# Side-chain requirements at a nanobody interface with a LysR-type protein

The target was an HTH lysR-type domain-containing protein from Actinomycetes.

Target sequence: MLDLRRLMLLCELADLGTMTAVARNRRVTSSAVSQQLRVLEDEVDAVLFRRDGRTLRLTHSGEVLAEHARRVLQAVDTAMSAVAAIQDRTAGRVTLEAVS

Starting nanobody, numbered sequentially along the chain: QVQLVESGGGLVQPGGSLRLSCAASGSNFKFKAMGWYRQAPGKQRELVAHISAFGSTRYADSVKGRFTISRDNAKNTVYLQMNSLKPEDTAVYYCNEQDGFLPFPSFRDADPEGSWGQGTQVTVSS

Predicted starting complex, target first:
């Protein structure tokens, strides 16, 4: 099943350029990052990155998915923000009325 | 190792404005949720504003319409524009960078995990 964490890793790779940089920021190994991105390739049935000599490059499919993944993550962010705003308003009113 | 440095605090008259800045270093800033919190003497620290990695904002009811949080990912900096300041806004203001696997802020926790700055004093007094 498509995983938001794997979509986020793809976005980070697109921006940071290397598995090592992504791994450092996540405090995991580069092989752990690579493993998760290969799972993502299987989930979407597409090649998202290739070796180009000593470097790793996103394919066109990888770049397209990264752009769309940003929009998916933004939609999740919007949804979570809307729920939190309701809960904060409700929790704040109940606490003030019930305690003070 | 993440370091957060707040600046822009000071003494201002009621109705005045201040702009707080928080510069982050050692951080993957563009993928982190950022927040401003404040603590007045004798009170618990409270959320003022959050901004997600994607720019979604949330404000405490007491500051809505007066304060604006924003971020500049090129400068690794988050801002708090504070307008129409009131004496009750007097507090130490703290910058927070959330330490999460996903780029979403924690909206349930008034004291999220992550990195904190040293704070900057804002005093609103006539």
């Amino acid at each position: 099943m498509l995983d938001l964490r794997r979509l986020m890793l793809l976005c980070e790779l697109a921006d940071l350029g290397t598995m090592t940089a992504v791994a450092r920021n996540r405090r995991v190994t580069s092989s752990a990052v690579s493993q998760q991105l290969r799972v993502l390739e299987d989930e979407v049935d597409a090649v998202l990155f290739r070796r180009d000599g000593r470097t790793l490059r996103l394919t066109h499919s990888g770049e397209v998915l990264a752009e769309h993944a940003r929009r998916v993550l933004q939609a999740v962010d919007t949804a979570m923000s809307a729920v939190a705003a309701i809960q904060d308003r409700t929790a704040g009113r109940v606490t003030l009325e019930a305690v003070s | 190792q993440v370091q957060l440095v707040e600046s822009g605090g000071g003494l201002v008259q009621p109705g005045g404005s201040l702009r707080l800045s928080c510069a982050a270093s050692g951080s993957n800033f563009k993928f982190k949720a950022m927040g401003w919190y404040r603590q007045a003497p004798g009170k618990q620290r409270e959320l003022v504003a959050h901004i997600s990695a994607f720019g979604s904002t949330r404000y405490a009811d007491s500051v809505k319409g007066r304060f604006t949080i924003s971020r500049d990912n090129a400068k690794n900096t988050v801002y708090l524009q504070m307008n129409s300041l009131k004496p009750e806004d007097t507090a130490v203001y703290y910058c927070n960078e959330q330490d999460g696997f996903l780029p979403f802020p924690s909206f349930r926790d008034a004291d999220p995990e992550g990195s904190w700055g040293q704070g900057t004093q804002v005093t609103v007094s006539s």

All structures and changes in binding reported here were predicted by computation, and none was measured.

## CDR1 and its partners in CDR2 and CDR3

The first mutation was Phe31→Ile in CDR1, where the original ring lay against target Met8, Cys11, Glu12 and Asp15. Its predicted effect was inconsequential, and the starting design remained the current lead. Isoleucine reached only Met8 and Glu12 of these, suggesting that a smaller hydrophobic group sufficed in this background.

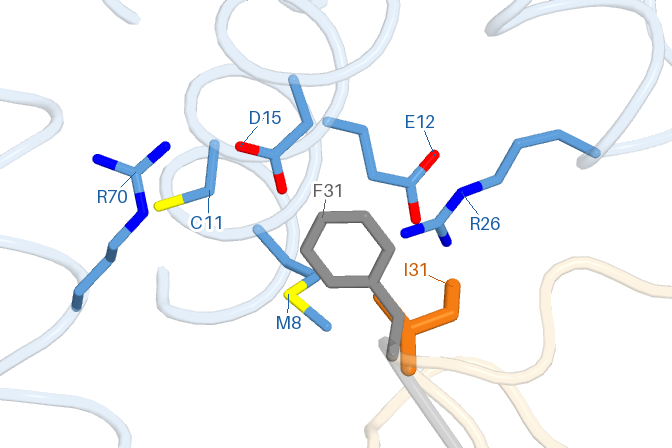
Phe31→Ile near target Met8, Cys11, Glu12 and Asp15, with the old side chain in gray, the new one in orange and target residues in blue. In every panel, a dashed line is a polar contact in that particular model; the text follows the consensus of the predictions, so the two can differ.

Phe31→Asn/Ser52→Asn replaced the same ring together with a CDR2 serine that hydrogen-bonded to target Asp77. The pair was likely to be highly detrimental to binding relative to the current lead. The mutant could not be placed reliably on the target, and neither mutation could be blamed individually.

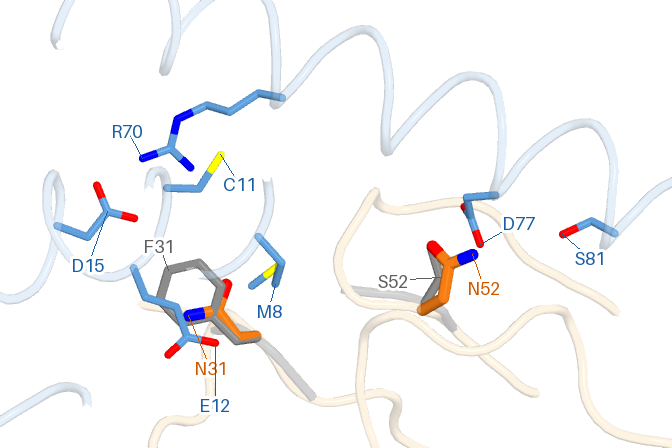
Phe31→Asn/Ser52→Asn laid onto the earlier design's pose, with target Met8, Asp15 and Asp77.

Phe107→Trp enlarged a CDR3 residue that only grazed target Ala84 and Asp88. Predicted binding came out about equal to that of the current lead, which was retained. Tryptophan merely brushed Asp88, so its extra surface apparently went unused. New contacts from binder Arg58 to target Ala84 and binder Asp99 to target Arg27 brought no evident gain.

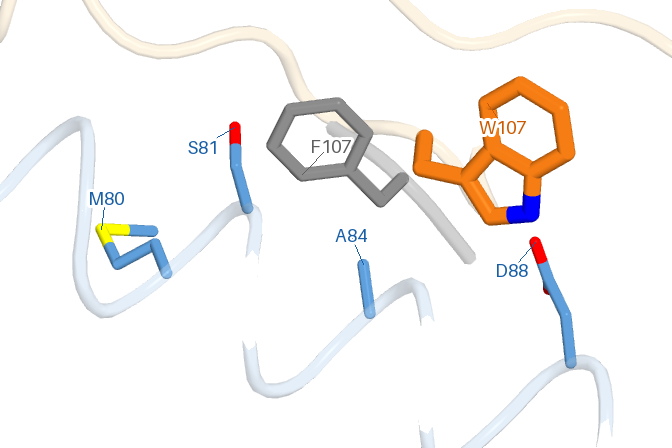
Phe107→Trp beside target Ala84 and Asp88.

Asn28→Thr altered a CDR1 residue resting against target Leu16 and Asn25. It probably left the nanobody binding more tightly, and this mutant became the current lead. Threonine kept only the contact with Asn25, while binder Arg58 met target Ala84. The contacts did not explain the gain, although a branched side chain might have steadied the loop.

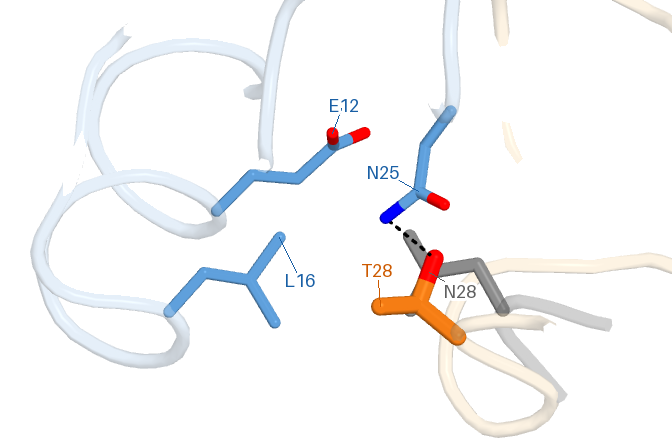
Asn28→Thr with target Glu12, Leu16 and Asn25.

Phe31→Asn was then examined alone, removing a ring that now touched target Met8, Glu12 and Asp15. The predicted verdict was detrimental. Asparagine hydrogen-bonded to Asp15, but the nanobody moved, and binder Phe101 exchanged target Arg5 and Arg26 for Met8 and Leu73. Since isoleucine had been tolerated, one polar bond seemed a poor replacement for hydrophobic cover over target Met8.

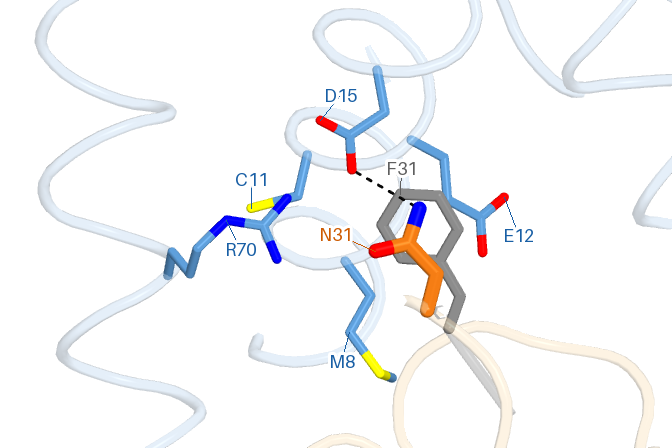
Phe31→Asn among target Met8, Glu12 and Asp15.

## CDR3 and the helical face of the target

Phe31→Tyr/Gly100→Tyr added a hydroxyl to that ring and a large side chain to a CDR3 glycine that had scarcely reached target Arg26. The combination was likely to be highly beneficial for binding, and it became the current lead. Binder Tyr31 kept target Met8 and Glu12 and hydrogen-bonded to Asp15. Binder Tyr100 lay against target Met8 and Leu73 and bonded to the Leu73 backbone.

The nanobody also settled differently: the backbone of its Ala53 and Phe54 bonded to target Asp77, while its Ser56 let go. Tyrosine's ability to cover nonpolar surface while donating a hydrogen bond plausibly suited both sites, though their contributions were not separated.

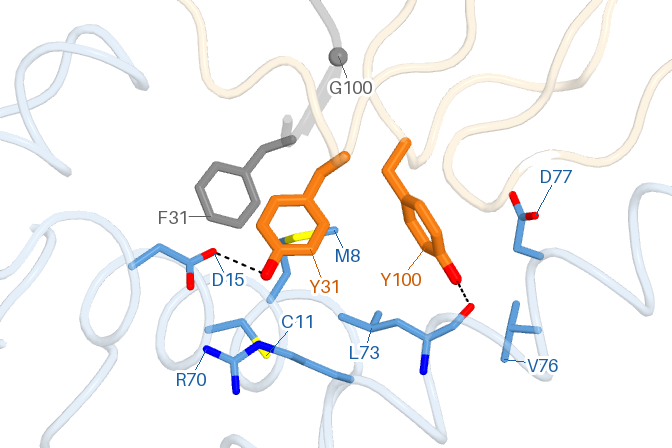
Phe31→Tyr/Gly100→Tyr with target Met8, Asp15, Leu73 and Asp77.

Phe104→Ser removed a CDR3 ring that covered target Met80, Ser81 and Ala84. Modelled binding came out far weaker than for the current lead. Serine hardly reached Ala84, and the bond from binder Ala53 to target Asp77 disappeared. A small polar group was presumably ill suited to this largely nonpolar patch.

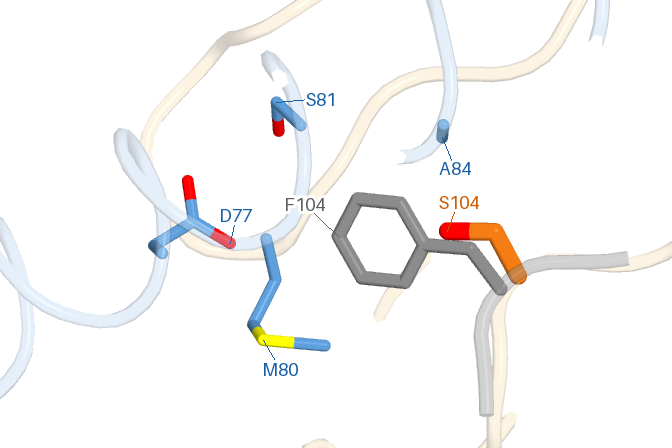
Phe104→Ser facing target Met80, Ser81 and Ala84.

Phe107→Arg placed a positive charge where the ring now leaned on target Asp88. It probably left the nanobody binding much less tightly. Arginine did form a salt bridge with Asp88, but the complex rearranged and both CDR2 backbone bonds to target Asp77 were lost. An exposed ion pair was perhaps worth less than the arrangement it displaced.

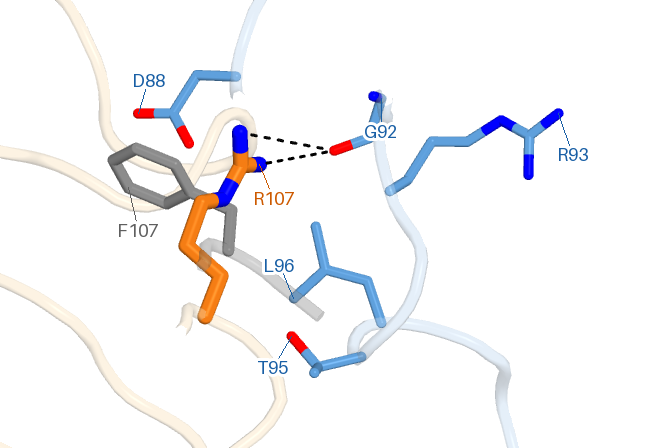
Phe107→Arg near target Asp88 and Arg93.

Ser56→Tyr/Phe101→Ile changed a CDR2 serine at the fringe of target Asp77 and Ser81, and a CDR3 ring nestled against target Leu4, Arg5 and Met8. The predicted verdict was strongly detrimental. Binder Tyr56 met target Ser81, but Ile101 found no lasting partner, and in the altered orientation Tyr100 left target Leu73 for Arg26. Lost CDR3 packing was a plausible cause, although the effect of Tyr56 was not isolated.

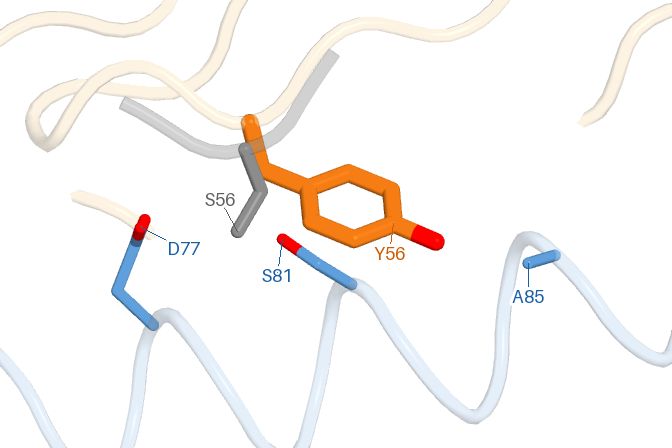
Ser56→Tyr with target Asp77, Ser81 and Ala85.

Tyr100→Ala cut back the side chain that bridged target Met8 and Leu73 and bonded to the latter's backbone. This was likely to be severely detrimental to binding. Alanine made only marginal contact with Met8, the nanobody was displaced, and both CDR2 backbone bonds to target Asp77 broke. Binder Tyr100 thus appeared to matter in its own right, perhaps by fixing the orientation of the whole nanobody.

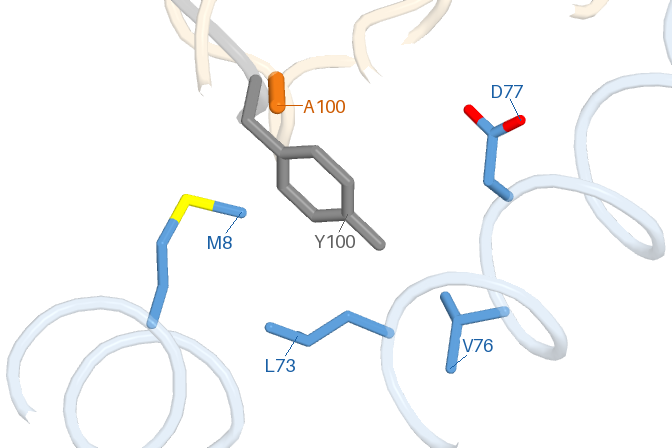
Tyr100→Ala with target Met8, Leu73, Val76 and Asp77.

Phe101→Leu substituted an aliphatic group for the ring against target Leu4, Arg5 and Met8. Computed binding came out far weaker than for the current lead. Leucine held no consistent contact with the target, implying that hydrophobicity alone could not replace the reach and flat face of phenylalanine.

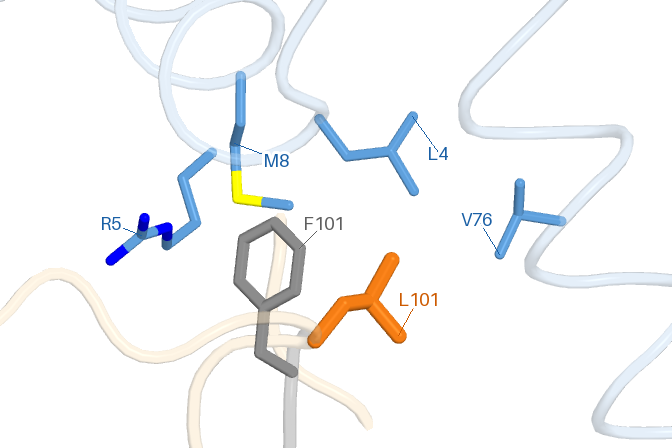
Phe101→Leu near target Leu4, Arg5 and Met8.

Ser52→Gln/Phe54→Leu changed two CDR2 residues hydrogen-bonded to target Asp77, the serine and a phenylalanine that also lay along target Leu73, Gln74 and Asp77. The pair probably left the nanobody binding much less tightly. No trustworthy binding geometry emerged, so crowding by glutamine could not be distinguished from loss of the ring.

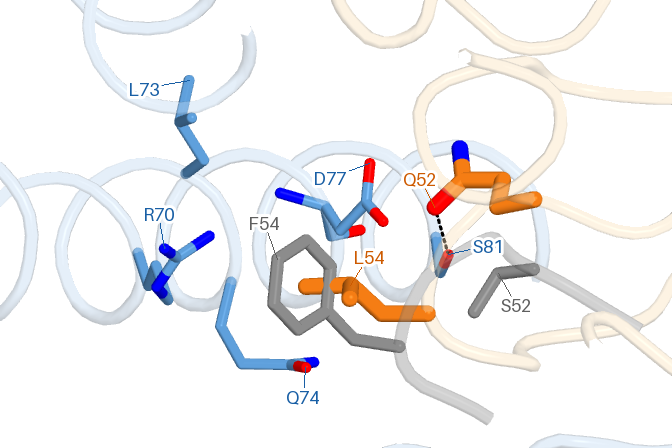
Ser52→Gln/Phe54→Leu beside target Leu73, Gln74 and Asp77.

Phe101→Ile was next made alone, again replacing the ring against target Leu4, Arg5 and Met8. The predicted verdict was strongly detrimental. Isoleucine retained only Met8, and as the nanobody moved, its Tyr100 lost that residue and its CDR2 backbone released target Asp77. Together with the leucine mutant, this pointed to a need for a large aromatic side chain.

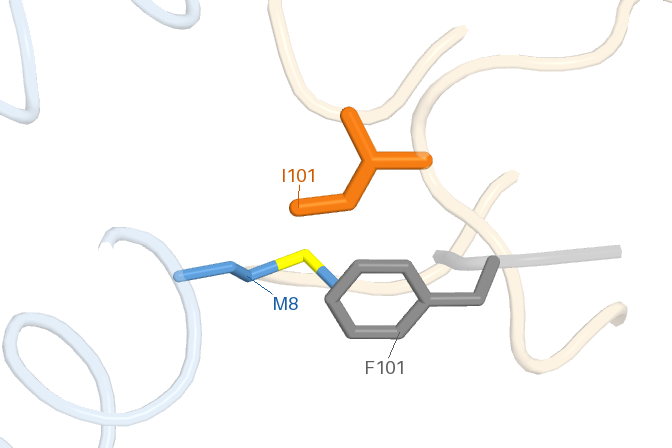
Phe101→Ile at target Met8, with the old binder laid onto the new pose.

## Charged edges and the surroundings of target Asp77

Lys30→Tyr removed a CDR1 lysine that formed a salt bridge with target Asp15 but also sat near the like-charged target Arg70. The mutation was likely to be neutral for binding and was not carried forward. Tyrosine only skimmed target Glu12, Asp15, Leu16 and Asn25, while binder Tyr31 gained target Arg70 and Leu73. The lost attraction may have been offset by relief of the repulsion.

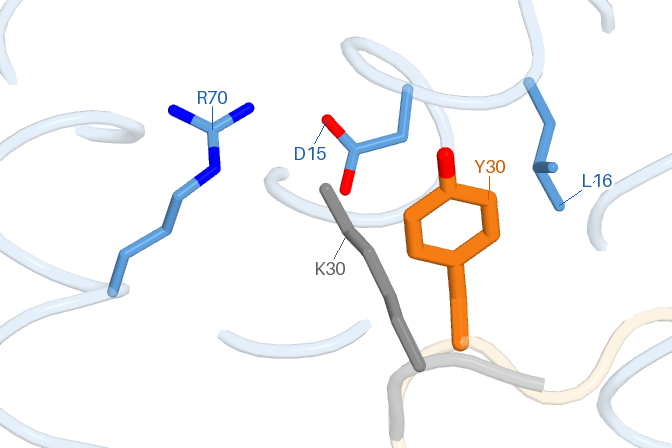
Lys30→Tyr with target Asp15, Leu16 and Arg70.

Phe104→Val shortened the side chain spanning target Met80, Ser81 and Ala84. Predicted binding came out stronger, and the mutant became the current lead. Valine touched only Ala84, but contacts appeared elsewhere: binder Thr28 met target Leu16, binder Tyr31 hydrogen-bonded to target Arg70, and binder Asp99 paired with target Arg26. Given the serine result, the position seemed to need nonpolar character, with a compact group perhaps letting the other loops seat better.

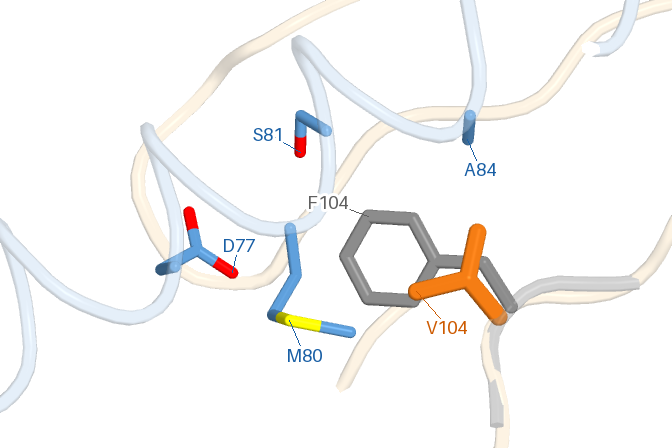
Phe104→Val facing target Met80, Ser81 and Ala84.

Ser52→Asn, on its own, replaced the hydroxyl bonded to target Asp77. It probably left the nanobody binding far less tightly. Asparagine pressed against Asp77 and directed its hydrogen bond to target Ser81 instead. The short serine apparently met the carboxylate at a geometry that a longer amide could not reproduce.

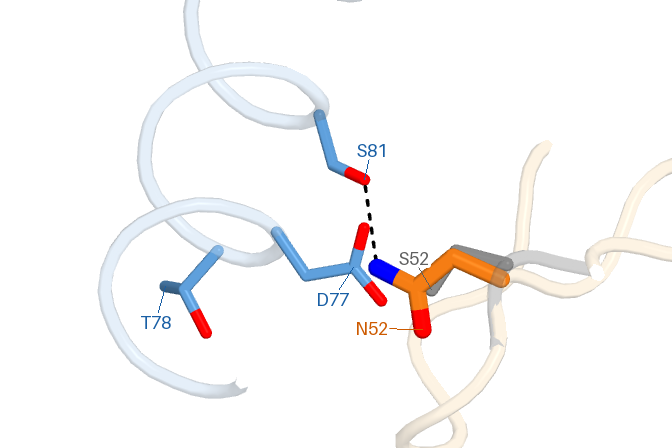
Ser52→Asn with target Asp77, Thr78 and Ser81.

Phe54→Leu/Asp99→Ser removed both the CDR2 ring along target Leu73, Gln74 and Asp77 and the CDR3 salt bridge to target Arg26. The predicted verdict was strongly detrimental. The complex could not be modelled with confidence, and either loss might have been responsible.

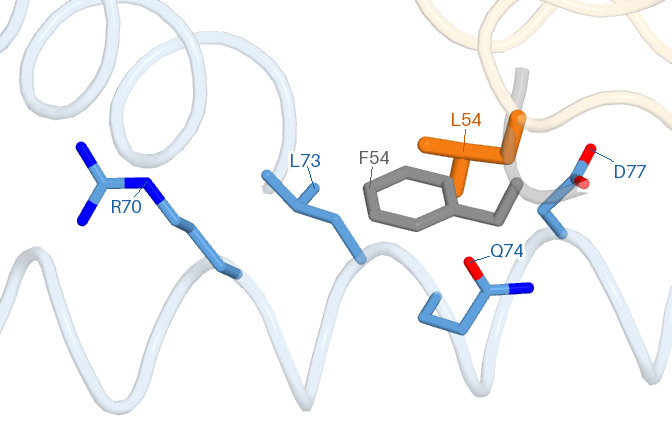
Phe54→Leu near target Leu73, Gln74 and Asp77.

Tyr31→Ile/Val104→Pro replaced the valine on target Ala84 and the tyrosine that covered target Met8, Cys11 and Glu12 while bonding to Asp15 and Arg70. The pair was likely to be highly detrimental to binding. Binder Ile31 kept only target Met8, and Pro104 touched target Met80 and Ala84. The missing hydrogen bonds or proline's constraint on the loop could each have contributed.

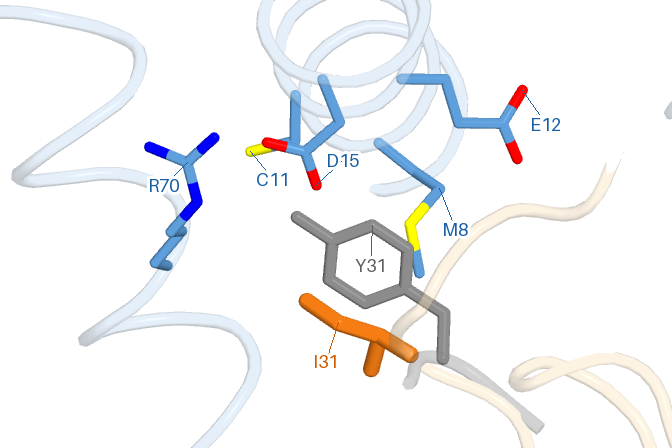
Tyr31→Ile among target Met8, Glu12, Asp15 and Arg70.

Asp99→Gln neutralized the CDR3 residue paired with target Arg26. Modelled binding came out far weaker than for the current lead. Glutamine lay only loosely near target Asn25, Arg26 and Arg27, and the repositioned nanobody lost its CDR2 backbone bonds to target Asp77 and the contact of its Tyr100 with target Met8. The negative charge seemed to help anchor CDR3 beside the two arginines.

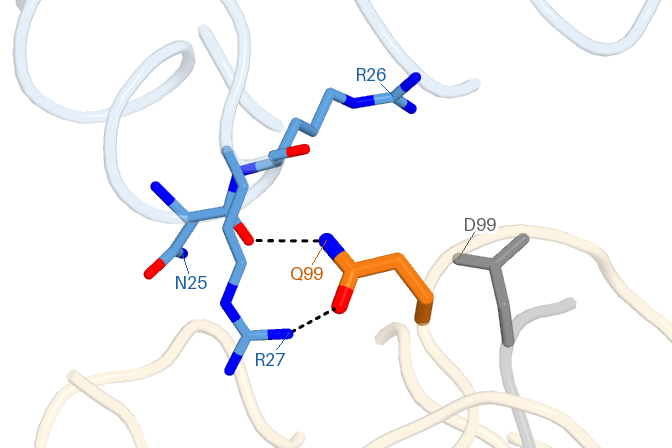
Asp99→Gln with target Asn25, Arg26 and Arg27.

## What the target asked of a binder

The best design carried Asn28→Thr/Phe31→Tyr/Gly100→Tyr/Phe104→Val. It was predicted to bind far better than the starting nanobody, with a confidently modelled interface.

Final sequence: QVQLVESGGGLVQPGGSLRLSCAASGSTFKYKAMGWYRQAPGKQRELVAHISAFGSTRYADSVKGRFTISRDNAKNTVYLQMNSLKPEDTAVYYCNEQDYFLPVPSFRDADPEGSWGQGTQVTVSS

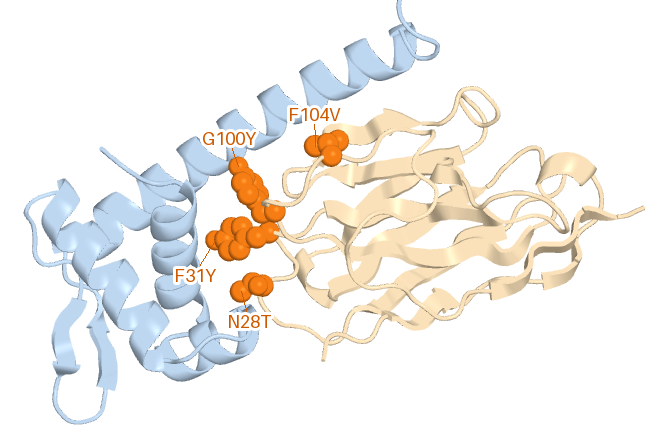
The final complex, with the target in pale blue, the binder in pale orange and side chains that differ from the start as orange spheres.

The predictions favored aromatic side chains around target Met8: binder Tyr100 reaching to target Leu73, binder Phe101 extending to target Leu4 and Arg5, and binder Tyr31 adding hydrogen bonds to target Asp15 and Arg70. Target Asp77 was best served by the short hydroxyl of binder Ser52 and the backbone of Ala53 and Phe54, although the ring of Phe54 was never tested alone. At the edges, the models preferred threonine at binder position 28, aspartate at 99 facing target Arg26, and a compact hydrophobic residue at 104 over target Ala84. Binder position 30 accepted lysine or tyrosine, and 107 either aromatic residue tried.

The predictions argued against shrinking the binder's rings at 100 and 101, placing small polar residues at 31 or 104, lengthening Ser52, neutralizing Asp99 or introducing arginine at 107. In these models, a new hydrogen bond or salt bridge did not make up for losing cover over target Met8 or the hold on target Asp77.